Researcher: How does an antibody cover a surface made mostly of strands, where greasy side chains sit among polar and charged groups that are costly to pull out of water? That is the problem posed by this site on preprotein translocase subunit SecA from Rummeliibacillus.

The target, possibly a single domain, is: MYTVHFLDGKDIVLSQLLRQLPKVGDDLRIKGRKGKVLEIIYNNEKSVNVNVHFEEKKKAPVVAVQFGKKKK

The starting antibody Fv is: VH: QVQLVQSGAEVKKPGASVKVSCKASGYTFTDSSINWMRQAPGQGLEWMGWIHAYVKITTYADKFQGRVTFTLDTSISTAYMELSRLRSDDTAVYYCARRPLPITPSGYELDIWGQGTLVTVSS VL: DVVMTQSPLSLPVTLGQPASISCRSSQSLVAFDGKSRLHWYLQKPGQSPQLLIYLASNRASGVPDRFSGSGSGTDFTLKISRVEAEDVGVYYCMQRLTLKLTFGQGTKLEIK

Structure prediction before any mutation:
Amino acid sequence: MYTVHFLDGKDIVLSQLLRQLPKVGDDLRIKGRKGKVLEIIYNNEKSVNVNVHFEEKKKAPVVAVQFGKKKK
Amino acid sequence: QVQLVQSGAEVKKPGASVKVSCKASGYTFTDSSINWMRQAPGQGLEWMGWIHAYVKITTYADKFQGRVTFTLDTSISTAYMELSRLRSDDTAVYYCARRPLPITPSGYELDIWGQGTLVTVSS
Amino acid sequence: DVVMTQSPLSLPVTLGQPASISCRSSQSLVAFDGKSRLHWYLQKPGQSPQLLIYLASNRASGVPDRFSGSGSGTDFTLKISRVEAEDVGVYYCMQRLTLKLTFGQGTKLEIK
Repeated sequence: MYTVHFLDGKDIVLSQLLRQLPKVGDDLRIKGRKGKVLEIIYNNEKSVNVNVHFEEKKKAPVVAVQFGKKKK
Repeated sequence: QVQLVQSGAEVKKPGASVKVSCKASGYTFTDSSINWMRQAPGQGLEWMGWIHAYVKITTYADKFQGRVTFTLDTSISTAYMELSRLRSDDTAVYYCARRPLPITPSGYELDIWGQGTLVTVSS
Repeated sequence: DVVMTQSPLSLPVTLGQPASISCRSSQSLVAFDGKSRLHWYLQKPGQSPQLLIYLASNRASGVPDRFSGSGSGTDFTLKISRVEAEDVGVYYCMQRLTLKLTFGQGTKLEIK
């Protein structure tokens, strides 16, 4: 089992326990956003960071982003 | 045996463009990203951006956005950096460096650098 | 952007004596794995930069054990226990917490 952290630049967008690691070039979708695996950074034998290039998004209304009040 | 070899020095006029090549040998080119840096005379290193040699996605430093373009020719394991609308303050040595993929704790970051390419911009 | 600040910018050292170079980042370089994404490079006169230390404290292959790196978060130090003539050059710290990277200004080490 691997702890896999999917990153968009500096931000973690998803963390999962996975039996199998993603591969460079894999297509994926996280929270409705399409992306492609750019690189896999091994922190240790059981933990990796996965840098993802997400497709260029249209400028969505900023108010659609919710934070702070609903979770922590 | 792993090396990056860059094209030779260039002299340009203001307003022109320059294209620097970076040819890889001794490893699988698509198992890396190519980063570009420059160093003005007597100054420090400045990162310009990178290109992923397999998926061909680029990231440019904000300062160079709109003036720099990275391209590849994977058939000859070569990366290119083109800088347009040159100014005298673009005079610098330009470096390419690889970042190997996948990255492990023992093989991080820009481990192999090209020899540098002097670009002189003068009227 | 993450700003990297080195001190001193000029470091004259007597041969055989220790040297110490400081690097400070404008924000923490610690990833969630607890490791700081801070690296050190040496550019010898007339040469391309070479990797010395990765992840704050790990020596790159072929780097003598007189070089050591320490620190975490925002404050980092490169030490040379006994300076040799071949250590002359400019030392850079570099951060890559995300996909963009930045270098410190450089520290020029000279033998006095």

Modeller: Every structure and outcome here is a prediction, and none rests on a measurement. H: and L: mark the binder's heavy and light chains, and target residues have no prefix. Numbering is sequential along each chain, with no antibody scheme. Each mutant is compared with the incumbent, the best design so far.

Researcher: What does H:I57Q + L:F32H do?

Modeller: Predicted affinity decreases, so the start stays. Two hydrophobic residues, in CDR-H2 and CDR-L1, become polar. Neither design can be placed reliably on the target, so contacts offer no explanation, and the effects of the two replacements cannot be separated.

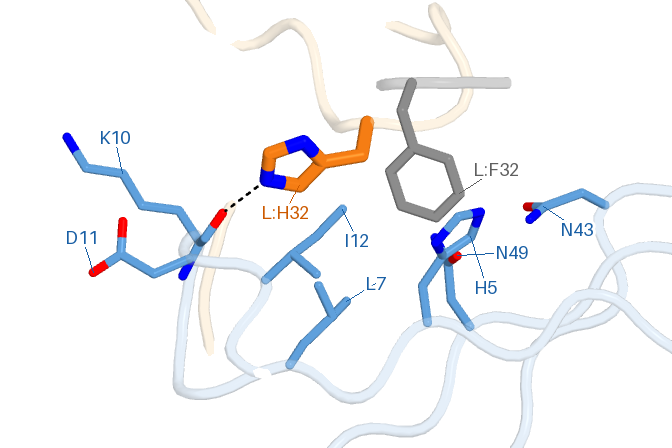
L:F32H is shown with target H5, I12 and N49, with the old side chain gray, the new one orange and target residues blue. Dashes in these pictures mark polar contacts in a single prediction; only those that persist from model to model count as bonds in the text.

Researcher: And L:F32Q on its own?

Modeller: Predicted affinity is about the same, and the start remains the incumbent. Trading the aromatic ring for an amide leaves the binding geometry uncertain.

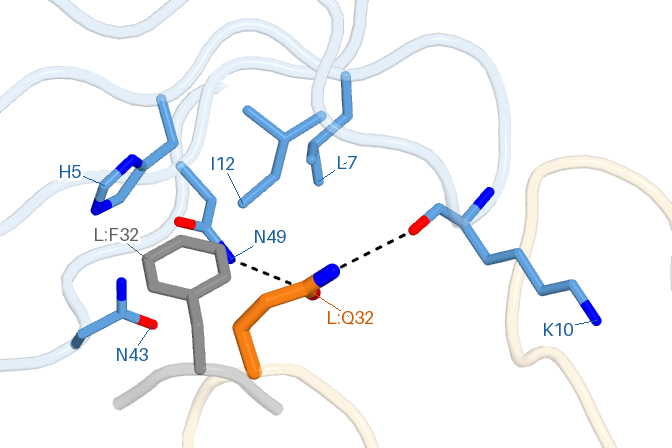
L:F32Q is shown with target H5, I12 and N49.

Researcher: What about H:Y108W, in CDR-H3?

Modeller: This mutant is predicted to bind much like the start and is not kept. With either ring, there is no dependable pose from which to read contacts.

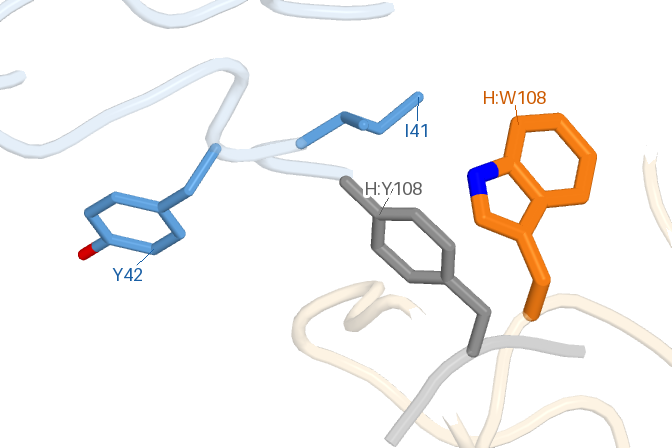
H:Y108W appears with target I41 and Y42.

Researcher: How does H:P102I + L:F32I fare?

Modeller: It is predicted to bind far better and becomes the incumbent. A credible pose now emerges, with H:I102 in CDR-H3 lying against Y42 and L:I32 against H5, I12 and N49. Removing proline may free the loop's backbone, and isoleucine may fit the light chain's patch better than phenylalanine. Since the replacements arrive together, neither can take the credit alone.

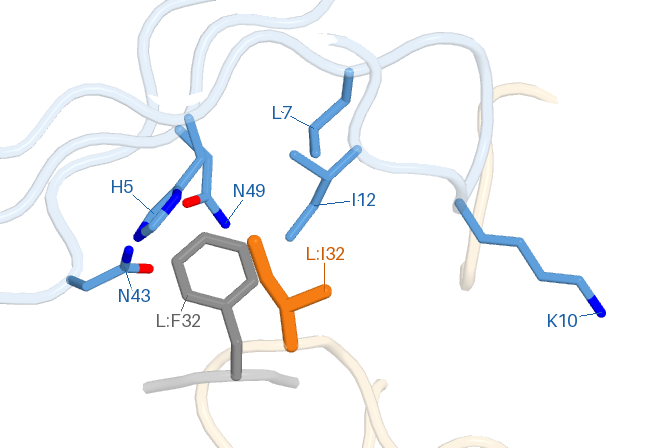
L:F32I is shown with target H5, I12 and N49.

Researcher: What happens with H:I57T?

Modeller: Predicted affinity decreases, so isoleucine stays. Both residues touch H53, and the mutant even adds a contact between H:V55 and L38. The smaller, more polar threonine may simply provide a poorer packing surface.

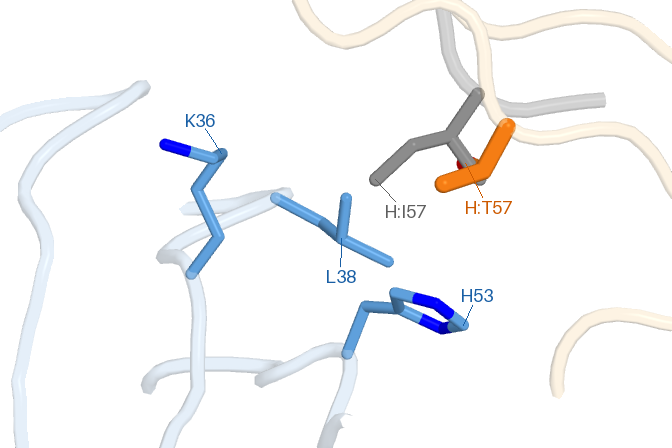
H:I57T appears with target K36, L38 and H53.

Researcher: And H:T104W, in CDR-H3?

Modeller: Predicted affinity holds level, and the incumbent stands. Threonine only grazes Y42, whereas tryptophan rests against it, so the added contact brings no evident benefit.

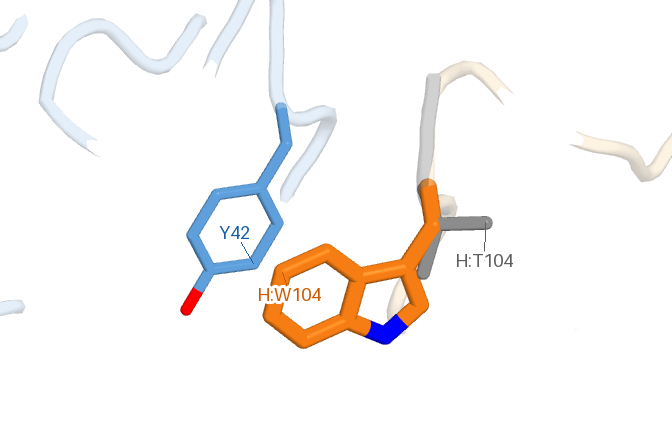
H:T104W is shown with target Y42.

Researcher: What does H:I102W do?

Modeller: The mutant is predicted to bind far worse and is dropped. Isoleucine sits against Y42, but tryptophan meets V24 and I40 instead. The bulky ring probably cannot occupy the same space, and its new contacts appear to be a poor substitute.

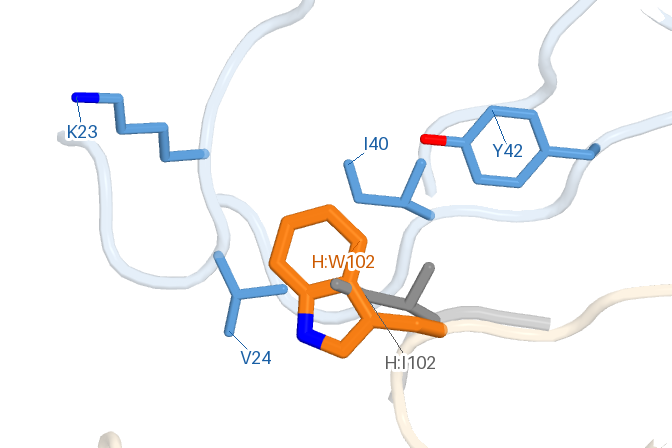
H:I102W appears with target V24, I40 and Y42.

Researcher: How about L:T98N, in CDR-L3?

Modeller: Predicted affinity decreases, and threonine is retained. It nestles against G9 and K10 in a target loop. Asparagine still touches K10 and adds a hydrogen bond to its backbone, but loses G9. The new bond may not repay the altered fit and the cost of taking an amide out of water.

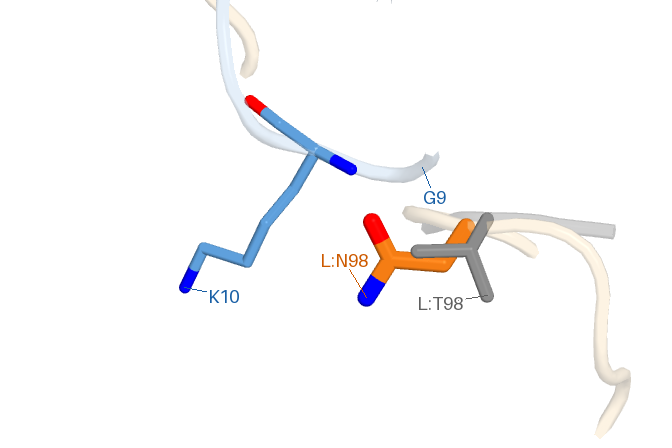
L:T98N is shown with target G9 and K10.

Researcher: What comes of H:I103F?

Modeller: Predicted affinity decreases sharply, so isoleucine stays. Either residue at this CDR-H3 position contacts I41 and forms backbone-to-backbone hydrogen bonds with I40 and Y42. The contacts therefore do not explain the loss. One possibility is that isoleucine, being beta-branched, better suits an extended segment running alongside a target strand.

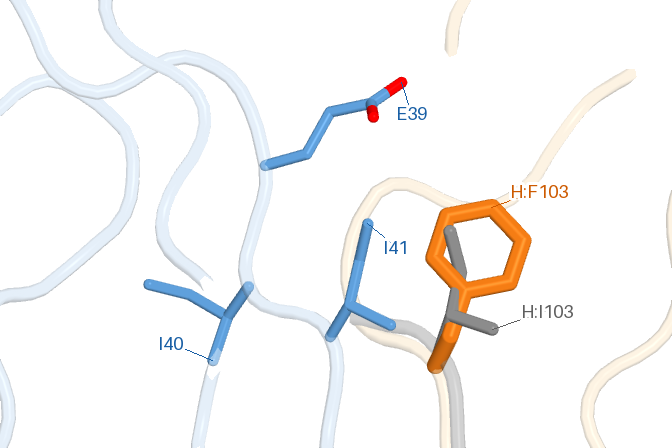
H:I103F appears with target E39, I40 and I41.

Researcher: And H:H52N, in CDR-H2?

Modeller: This mutant is predicted to bind better and takes over as incumbent. Histidine both presses against L38 and hydrogen-bonds to its backbone, while asparagine keeps only the bond. H:W50 and H:I57 now reach L38, and L:L99 reaches N51. The smaller side chain seems to preserve the polar anchor while letting hydrophobic neighbours close in.

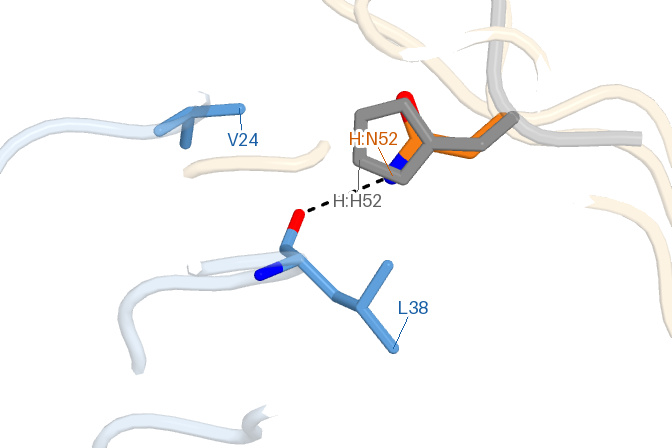
H:H52N is shown with target V24 and L38.

Researcher: What is the effect of H:R99I, at the base of CDR-H3?

Modeller: Predicted affinity increases greatly, and the replacement is carried forward. Arginine forms a salt bridge with E39, which isoleucine hardly reaches, but H:I103 now settles against E39. A salt bridge must pay for stripping water from its charges and immobilizing a long side chain. Here a compact nonpolar residue may avoid some of that cost and let the loop seat better.

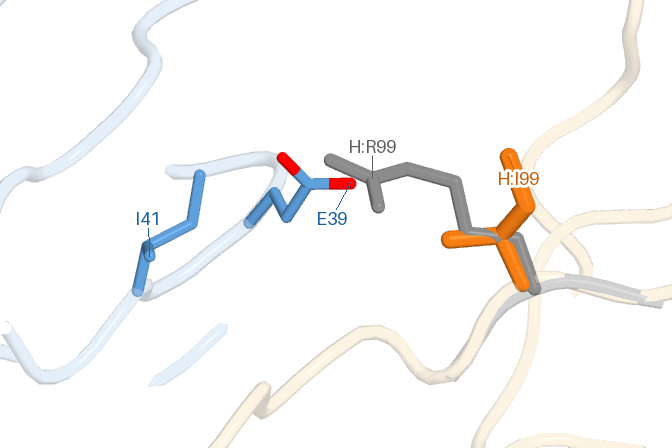
H:R99I appears with target E39 and I41.

Researcher: How does H:N52V compare?

Modeller: It is predicted to bind worse, so asparagine stays. Valine cannot make the side-chain hydrogen bond to the L38 backbone and only brushes that residue, though H:I57 gains a contact with K36. Taken with histidine, this suggests that the position needs a hydrogen-bonding group as well as modest size.

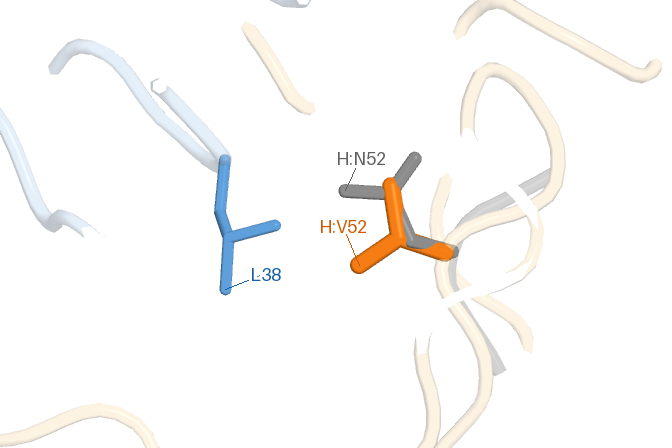
H:N52V is shown with target L38.

Researcher: What about H:I103P?

Modeller: There is a large decrease in predicted affinity, and the incumbent stands. Proline still touches I41 but loses E39 and the backbone hydrogen bonds to I40 and Y42. Elsewhere, H:P105 leaves Y42, while L:I32 picks up N49. Proline has no amide hydrogen to donate and restricts the backbone, which probably disrupts the strand pairing. Phenylalanine keeps those bonds and also fares badly, so side-chain shape seems to matter too.

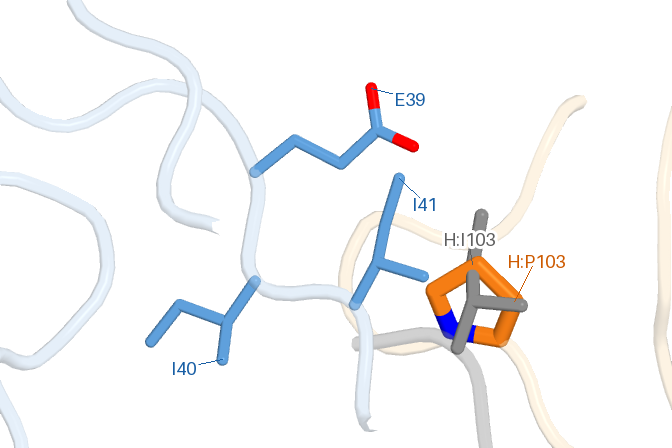
H:I103P appears with target E39, I40 and I41.

Researcher: What does L:T98R do?

Modeller: The mutant is predicted to bind worse and is set aside. Arginine keeps threonine's contacts with G9 and K10, reaches L7 and hydrogen-bonds to the K10 backbone. L:R37 also gains a hydrogen bond to N43. These additions do not account for the decline. As with asparagine, a longer polar side chain may cost more to bury than its bond returns.

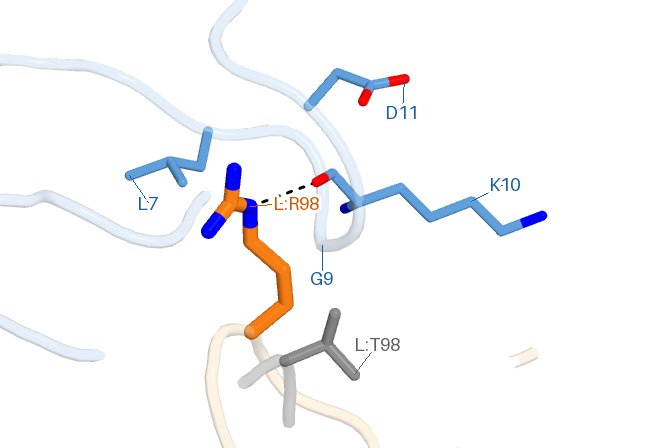
L:T98R is shown with target L7, G9 and K10.

Researcher: And H:Y54L, in CDR-H2?

Modeller: Predicted affinity is essentially unchanged, so tyrosine remains. It covers V24 and G25, whereas leucine touches only V24. Neither the aromatic ring nor the G25 contact appears essential.

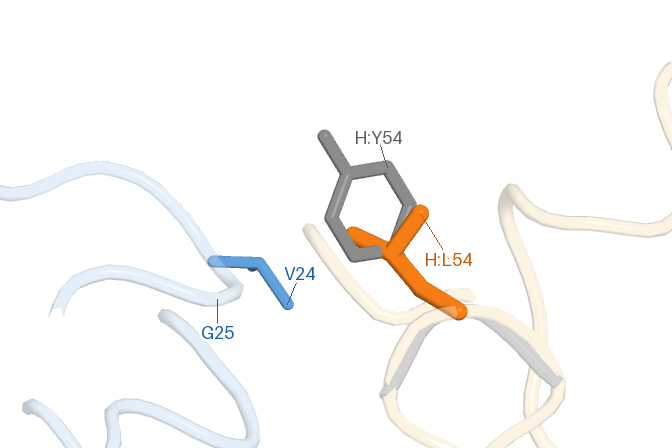
H:Y54L appears with target V24 and G25.

Researcher: Which design ranks highest overall?

Modeller: The one carrying H:H52N + H:R99I + H:P102I + L:F32I. It is predicted to bind far better than the start, and its interface is modelled with confidence.

Its sequence is: VH: QVQLVQSGAEVKKPGASVKVSCKASGYTFTDSSINWMRQAPGQGLEWMGWINAYVKITTYADKFQGRVTFTLDTSISTAYMELSRLRSDDTAVYYCARIPLIITPSGYELDIWGQGTLVTVSS VL: DVVMTQSPLSLPVTLGQPASISCRSSQSLVAIDGKSRLHWYLQKPGQSPQLLIYLASNRASGVPDRFSGSGSGTDFTLKISRVEAEDVGVYYCMQRLTLKLTFGQGTKLEIK

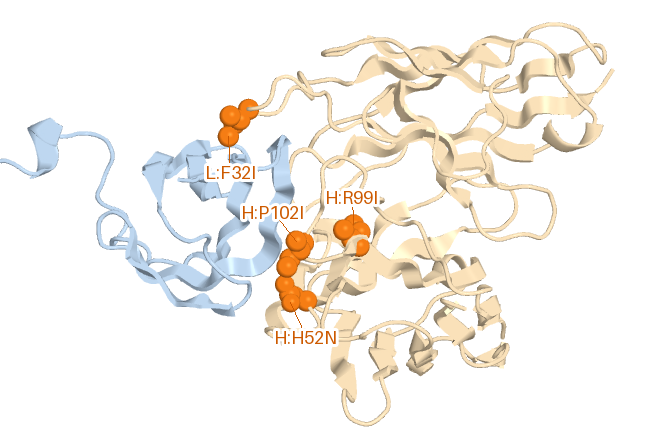
The whole final complex is shown with the target pale blue, the binder pale orange and the side chains that differ from the start as orange spheres.

Researcher: What does this target want from a binder?

Modeller: The predictions favor a CDR-H3 that pairs with a target strand, through backbone hydrogen bonds from H:L101 to I40 and from H:I103 to I40 and Y42. They favor isoleucine at H:103 against E39 and I41, at H:102 against Y42, and over arginine at H:99. E39 still has a salt-bridge partner in L:R96.

Around that core, they favor a small hydrogen-bonding residue, H:N52, at the L38 backbone, with hydrophobic H:W50 and H:I57 covering L38. On the light chain, the preferred design places aliphatic L:I32 against H5 and I12, and compact L:T98 against G9 and K10. H:54 tolerates leucine and H:104 tryptophan, without predicted gain.

The predictions argue against bulky aromatics at H:102 or H:103, proline at H:103, valine at H:52, threonine at H:57 and longer polar side chains at L:98. Overall, they favor intact backbone pairing and compact side chains that fit, even over alternatives that offer an extra hydrogen bond or salt bridge.